The surface of Mucorales replication factor A protein 3 covered by the binder was made up of a short helical stretch, several strands and their neighbouring loops. The binder was a nanobody (VHH) of 118 residues, and both chains are numbered sequentially here rather than by an antibody scheme.

Target sequence: MDKPTPRINSSLREKYIGQTVRVIGKLVSLSGDTAVLESTDNGQILVHVNGESRWGTDYIEVIGQVEPDFTLKEFKTTNLGNDFS

Starting nanobody: QVQLQESGGGLVQAGGSLRLSCAASGSSISIETSGWYRQAPGKEREFVAAITEKGQTSYADSVKGRFTISRDNAKNTVYLQMNSLKPEDTAVYYCAVILGENLARKYWGQGTQVTVSS

In silico complex, binder last:
Amino acid sequence: MDKPTPRINSSLREKYIGQTVRVIGKLVSLSGDTAVLESTDNGQILVHVNGESRWGTDYIEVIGQVEPDFTLKEFKTTNLGNDFS
Amino acid sequence: QVQLQESGGGLVQAGGSLRLSCAASGSSISIETSGWYRQAPGKEREFVAAITEKGQTSYADSVKGRFTISRDNAKNTVYLQMNSLKPEDTAVYYCAVILGENLARKYWGQGTQVTVSS
């Protein structure tokens, strides 16, 4: 039975290097093949984006692998909406 | 734009130590991750060590226990303490930073030579 993909924030990346994780955050910037995501602990994560992913809202869940340099290699995104006050 | 200035390289005998420094400067920089990479002649550039804004660290297996990465947030400087150096550590060492805002890419220094003689 497969274990659920753990949901982490930026501070937990050290424990999950090489593993697939879920990160929810606010899209700070998107440029070419990279994005910056601010996770729930306010840490920012550089994401190497999948060419087919659609980063269409301010809040995104990213499923990806944590790399040794603490970047996230993205496999899949889920748009969570723009949320307002 | 970000300017990276490496220092601390040089010639050292096997078993010796060196401390590399990388000072980052620039207007309105927000550095998320700093790191060190190295490239020996005829080889691809390889990851050595990285440290995040919050102090999380990662090391290549080949340097664990011998190298220590650290940072001084007030100076925007990252350090690599290299102990128990081996001839295999001979390479050009590059500092790299990853910025968190608007410039989501890796910036590289020009490199500093480390030569470990047997």

All structures and outcomes described below were computational predictions of the interface, not measurements. Each variant was built on the best design then available, termed the parent, and compared with it. The starting nanobody could not be placed on the target with confidence.

The Ser58→Asn variant was predicted to grip the target far more tightly than the starting design, and became the parent. The complex now had a well-defined pose, in which Asn58 of CDR2 packed against target Ile17 and Phe70 and hydrogen-bonded to the backbone of Pro68. The short amide plausibly suited this site by combining a polar tip with enough bulk to reach both hydrophobic side chains.

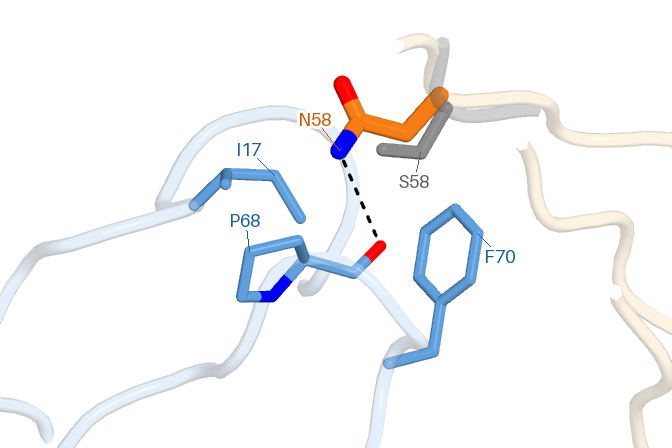
Ser58→Asn beside Ile17, Pro68 and Phe70, with the old side chain in gray, the new one in orange and target residues in blue. Only one of the repeated predictions is pictured each time, with dashes for its possible hydrogen bonds; the discussion ignores those that don't recur across predictions.

In the model, Glu32→Asn + Ala50→Tyr + Ile51→Glu + Thr52→Val left the binder far worse at binding, and no reliable pose remained. In the parent, Glu32 of CDR1 had formed a salt bridge with target Arg13 and packed on Gln44. In CDR2, Ala50 had rested on Asp69 and Phe70, Thr52 had rested on Phe70, and Ile51 had only grazed that ring. Loss of the charge pair or crowding by tyrosine could have contributed, but the mutations could not be separated.

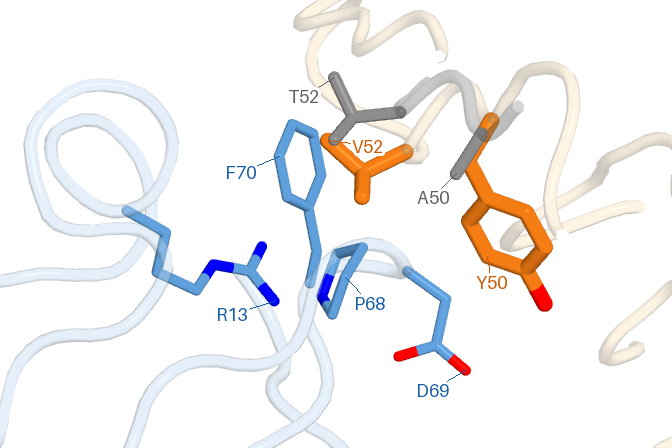
Ala50→Tyr and Thr52→Val with target Arg13, Pro68, Asp69 and Phe70.

With Ala50→Phe, predicted affinity fell below that of the parent. Phenylalanine packed on target Asp69 and Phe70 just as alanine had, but the binder's framework residue Phe47 lost its contact with Asp69. The ring therefore found no new partner and may have disturbed an already close fit.

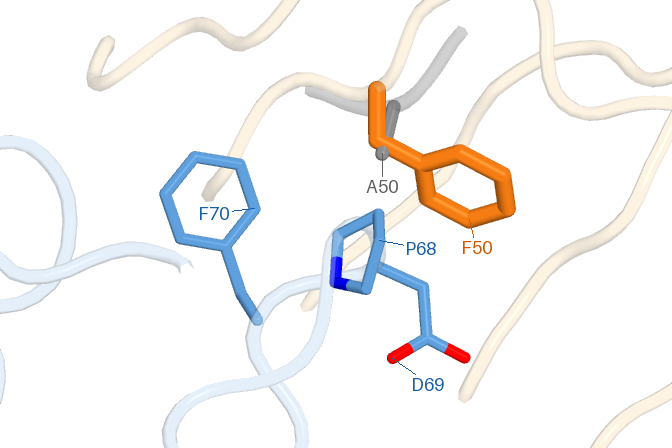
Ala50→Phe with target Pro68, Asp69 and Phe70.

The modelled grip of the Thr52→Asn variant was looser than the parent's. Both side chains packed on target Phe70, and the neighbouring binder residue Glu53 gained a salt bridge to Arg13. These contacts did not explain the decline, and an added charge pair was evidently no guarantee of improvement.

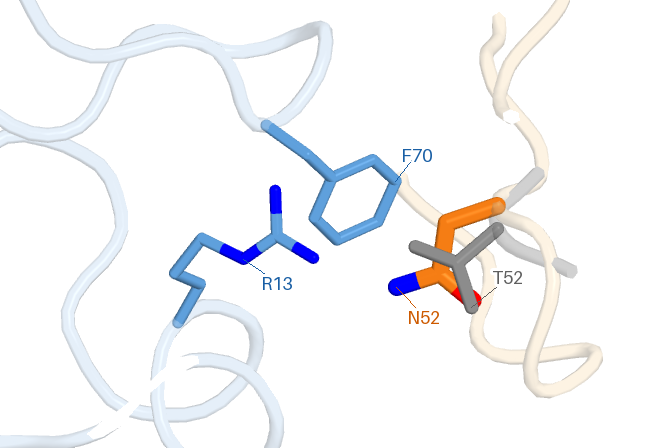
Thr52→Asn with target Arg13 and Phe70.

Asn58→Gln + Ile98→Val + Glu101→Thr + Ala104→Tyr appeared in the model to make binding much worse, leaving the nanobody without a dependable placement. In the parent's CDR3, Ile98 had packed on target Leu46, while the backbones of Glu101 and Ala104 had hydrogen-bonded to Gln44 and Thr34, respectively. The longer glutamine may have been unable to reproduce the fit of Asn58 against Ile17, Pro68 and Phe70, although any of the CDR3 changes could also have been responsible.

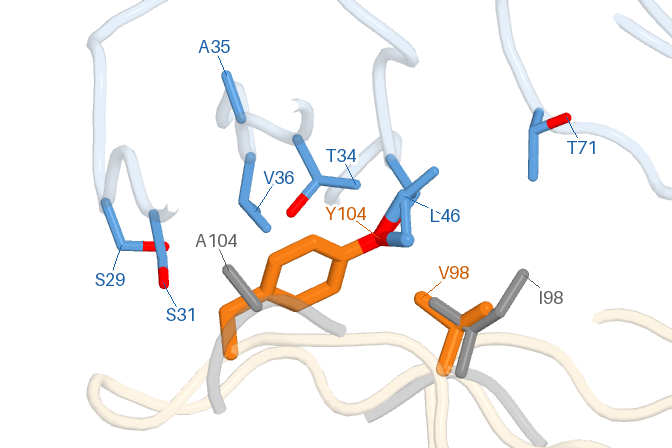
Ala104→Tyr and Ile98→Val with target residues including Thr34, Val36 and Leu46.

Computed affinity diminished with Thr33→Ile. Threonine and isoleucine at this CDR1 position both made only glancing contact with target Arg13, Asp69 and Phe70. In this background the more hydrophobic side chain gained no real packing, and the contacts offered no clear reason for the loss.

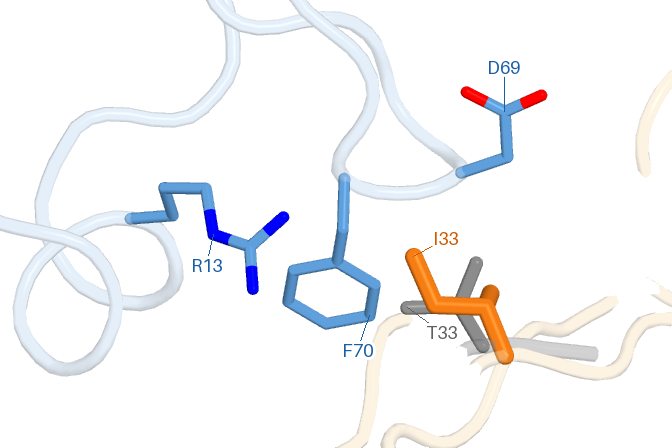
Thr33→Ile with target Arg13, Asp69 and Phe70.

The Glu32→Tyr + Thr33→Ile + Thr52→Asn + Ile98→Arg variant had a tighter predicted grip and became the parent. Tyr32 replaced the salt bridge to target Arg13 with a hydrogen bond, kept the packing on Gln44 and added a hydrogen bond to that residue's backbone. Ile33 now packed on Asp69 and Phe70, Asn52 remained on Phe70, and Arg98 lay against Leu46, presumably through the aliphatic part of its side chain. Elsewhere in the binder, Glu53 paired with Arg13 and Lys54 settled on Ser10, whereas Tyr37 and Phe47 lost their contacts with Asp69 and Ala104 lost its bond to Thr34.

Thr33→Ile and Thr52→Asn had each been unfavourable alone, so either their effects depended on context or the other mutations outweighed them. The gain could be assigned only to the combination.

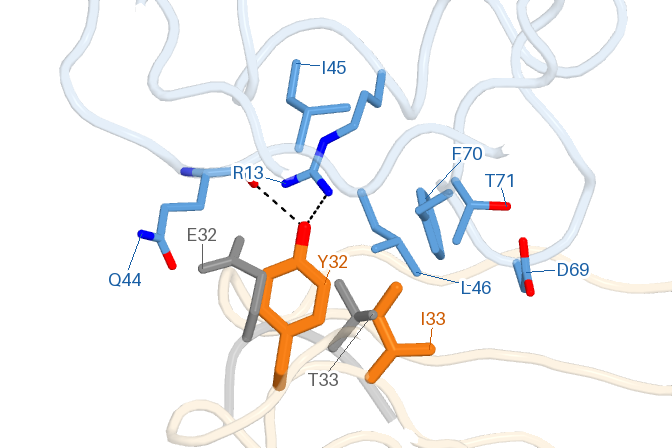
Glu32→Tyr and Thr33→Ile with target residues including Arg13, Gln44, Asp69 and Phe70.

In the model, Leu103→Ile made the nanobody a better binder, and it too was carried forward. Leucine at this CDR3 position had packed on target Val36 alone, whereas isoleucine also reached Gln44 and Leu46. Since the two residues are isomers, the gain probably came from shape, with branching nearer the backbone fitting the exposed face of the strands more closely.

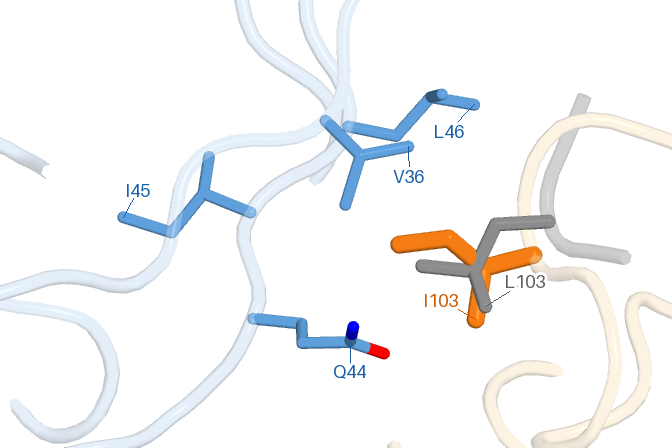
Leu103→Ile with target Val36, Gln44, Ile45 and Leu46.

Predicted affinity was essentially retained with Ser30→Arg, and the parent was kept. Neither side chain at this CDR1 position made lasting contact with the target, so the added length and positive charge apparently had nothing to engage.

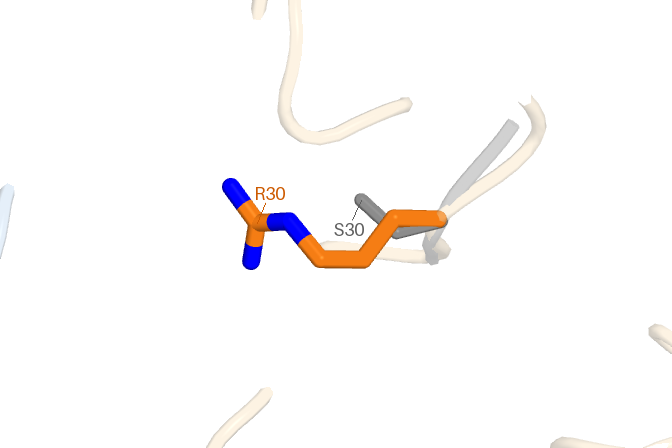
Ser30→Arg, with no target residue near enough to be drawn.

The Glu101→Gly variant's computed grip was about as tight as before, and the mutation was not adopted. The backbone bond from this CDR3 residue to target Gln44, seen in an earlier parent, was already absent. Glycine likewise made no persistent contact, consistent with the acidic side chain being dispensable.

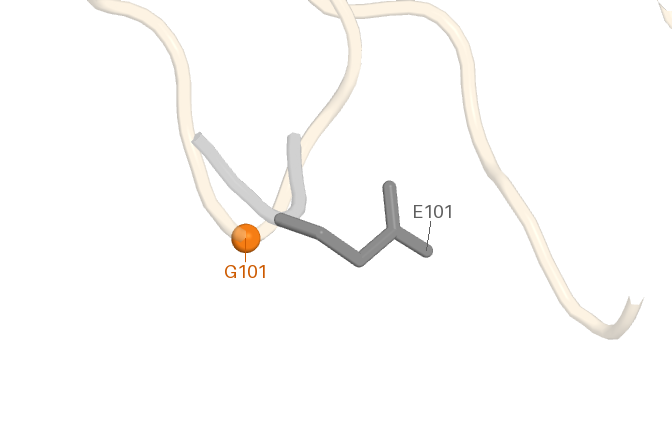
Glu101→Gly, with no target residue within drawing range.

Asn52→Asp left the modelled binder worse at binding. Aspartate preserved the packing on target Phe70 and even added a salt bridge to Arg13. One possible explanation was that the cost of removing water from a carboxylate beside an aromatic ring exceeded the benefit, particularly as binder Glu53 already supplied a partner for Arg13.

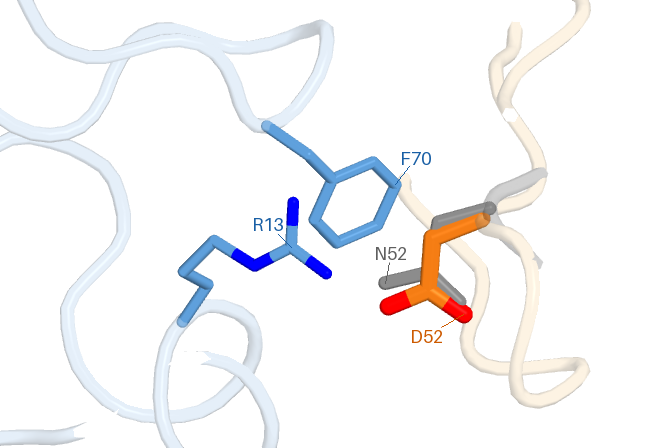
Asn52→Asp with target Arg13 and Phe70.

Predicted affinity declined with Ile33→Trp + Ile51→Gly + Asn52→Asp + Asn58→Ser. Trp33 left target Phe70 to pack on Asp69 and hydrogen-bond to its backbone, Gly51 grazed Phe70 as isoleucine had, and Asp52 again paired with Arg13. Ser58 kept the bond to Pro68 and the contact with Phe70 but no longer reached Ile17. Binder Phe47 regained Asp69 and Gln56 shifted its backbone-directed hydrogen bond from Ser11 to Ser10, while Tyr32 lost its bond to Arg13 and Lys54 its packing on Ser10. Reduced hydrophobic packing may have mattered, but Asn52→Asp had been unfavourable even alone.

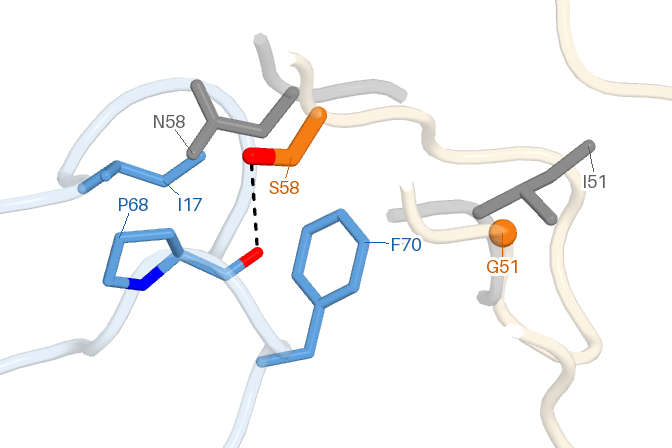
Asn58→Ser and Ile51→Gly with target Ile17, Pro68 and Phe70.

The Gly100→Ser variant was predicted to hold the target neither more nor less firmly, so the parent stood. Both residues only brushed target Gln44, suggesting that this part of CDR3 had room for a small side chain but little use for it.

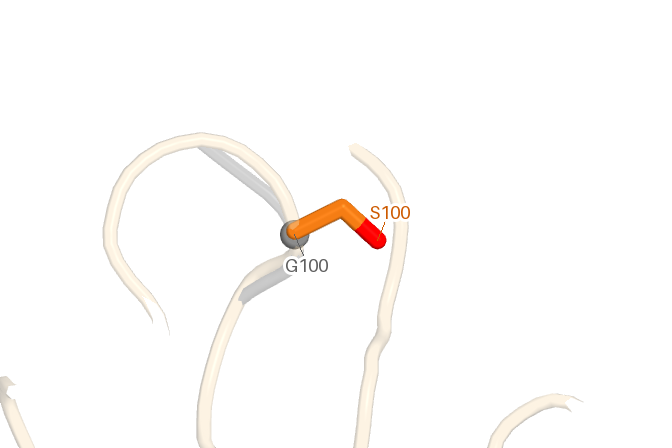
Gly100→Ser, with no target residue close enough to be shown.

In the model, Ile33→Met + Ala50→Pro + Arg98→Lys + Ile103→Val made binding far worse. Met33 lost target Phe70 and merely grazed Asp69, and Pro50 kept Asp69 but also lost Phe70. Lys98 still packed on Leu46, but the shorter Val103 retained only Val36, giving up Gln44 and Leu46. The backbone hydrogen bond from binder Thr57 to Glu14 also disappeared. Packing thus thinned around both Phe70 and the strands, which probably accounted for the large loss, though no single mutation was isolated.

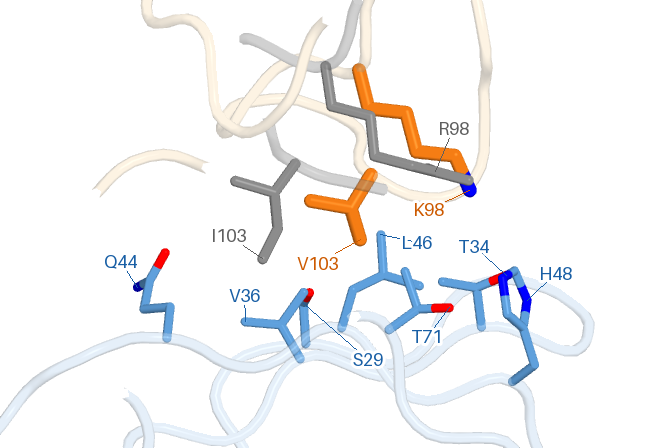
Ile103→Val and Arg98→Lys with target residues including Val36, Gln44 and Leu46.

Expected affinity was reduced by Ile33→His. Like tryptophan before it, histidine packed on target Asp69 and hydrogen-bonded to its backbone, but abandoned Phe70. This single mutation suggested that, in this parent, aliphatic contact with the ring was worth more than the new polar interaction.

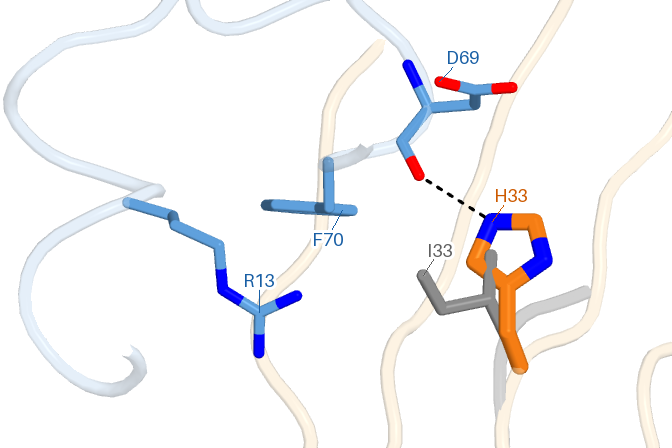
Ile33→His with target Arg13, Asp69 and Phe70.

The Ile33→Thr + Lys54→Glu + Thr57→Glu + Ile103→Val variant had a far looser predicted grip and no trustworthy pose. It shortened the side chains that had packed on target Phe70 and on Val36, Gln44 and Leu46. It also placed acids in CDR2, where Lys54 had lain against Ser10 and Ser11 and the Thr57 backbone had bonded to Glu14. Repulsion from Glu14 may have compounded the weaker packing, but the causes could not be distinguished.

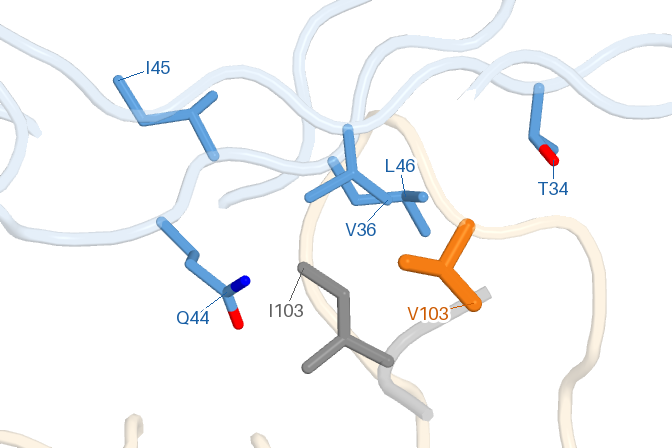
Ile103→Val, laid onto the parent's pose, with target Thr34, Val36, Gln44, Ile45 and Leu46.

Asn58→Leu left the binder far worse at binding in the model, which could no longer place it reliably. Leucine is close to asparagine in size and might have been expected to suit target Ile17 and Phe70, but its side chain cannot hydrogen-bond to the Pro68 backbone. Taken with the serine and glutamine variants, this suggested that the position needed both polarity and the appropriate reach.

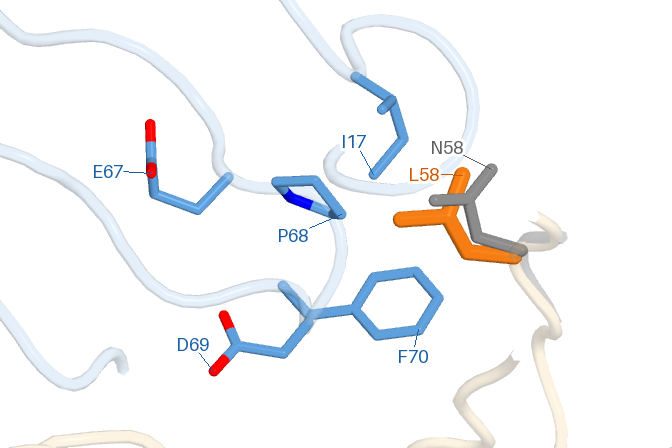
Asn58→Leu, laid onto the parent's pose, with target residues including Ile17, Pro68 and Phe70.

Computed affinity was about unchanged by Thr57→Arg, which was not retained. Both residues hydrogen-bonded to target Glu14 through the binder's backbone, and arginine formed no salt bridge with it. The main-chain nature of this contact probably explained why the exchange was tolerated.

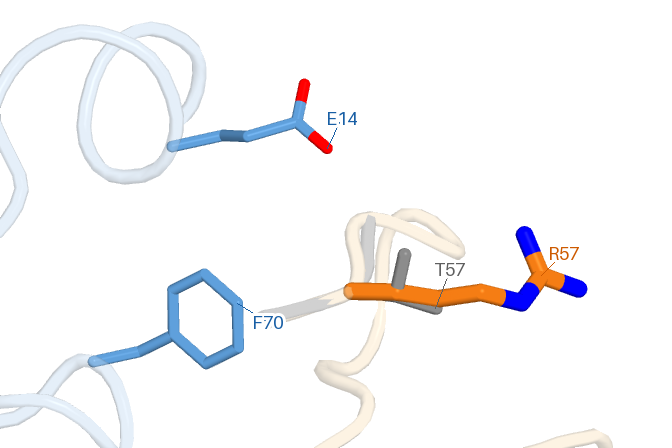
Thr57→Arg with target Glu14 and Phe70.

The predicted grip of the Ile51→Gly variant was much the same as before, and the parent remained in place. Either residue made only marginal contact with target Phe70, so this CDR2 side chain appeared to contribute little to the interface. Its removal was therefore unlikely to have driven the loss in the earlier combination that contained it.

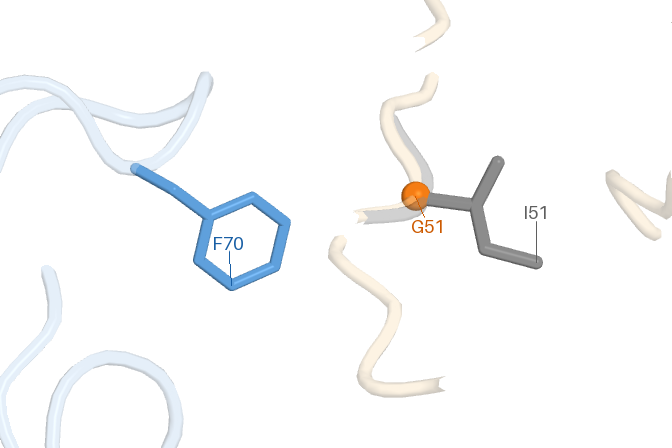
Ile51→Gly with target Phe70.

The best design overall carried Glu32→Tyr + Thr33→Ile + Thr52→Asn + Ser58→Asn + Ile98→Arg + Leu103→Ile. It had a confidently modelled interface and was predicted to bind far better than the starting nanobody.

Final nanobody: QVQLQESGGGLVQAGGSLRLSCAASGSSISIYISGWYRQAPGKEREFVAAINEKGQTNYADSVKGRFTISRDNAKNTVYLQMNSLKPEDTAVYYCAVRLGENIARKYWGQGTQVTVSS

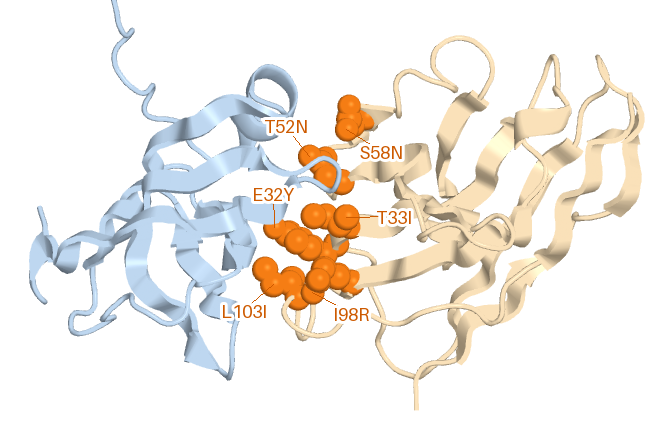
The final complex, with the target in pale blue, the binder in pale orange and side chains that differ from the start as orange spheres.

Taken together, the predictions favoured a binder that closely surrounded target Phe70. The clearest preference was for asparagine at binder position 58, packing on Ile17 and Phe70 while bonding to the Pro68 backbone. Around it, they favoured a small residue at 50, a neutral one at 52 and, in the final background, isoleucine at 33. On the target's strands, Ile103 covered Val36, Gln44 and Leu46, with Arg98 also lying on Leu46. The helical region was met by polar groups, with Tyr32 linking Arg13 to Gln44, Glu53 pairing with Arg13, and Lys54, Gln56 and the Thr57 backbone lining Ser10, Ser11 and Glu14, although the individual worth of these contacts was not established.

The predictions disfavoured leucine or a return to serine at 58, an aromatic ring at 50, aspartate at 52 and histidine at 33, as well as combinations that thinned the packing on Phe70 and the strands. The substitutions tested singly at 30, 51, 57, 100 and 101 made little difference. Added salt bridges or hydrogen bonds did not by themselves raise predicted affinity, which appeared to depend more on side chains whose size and shape matched the target's exposed hydrophobic residues.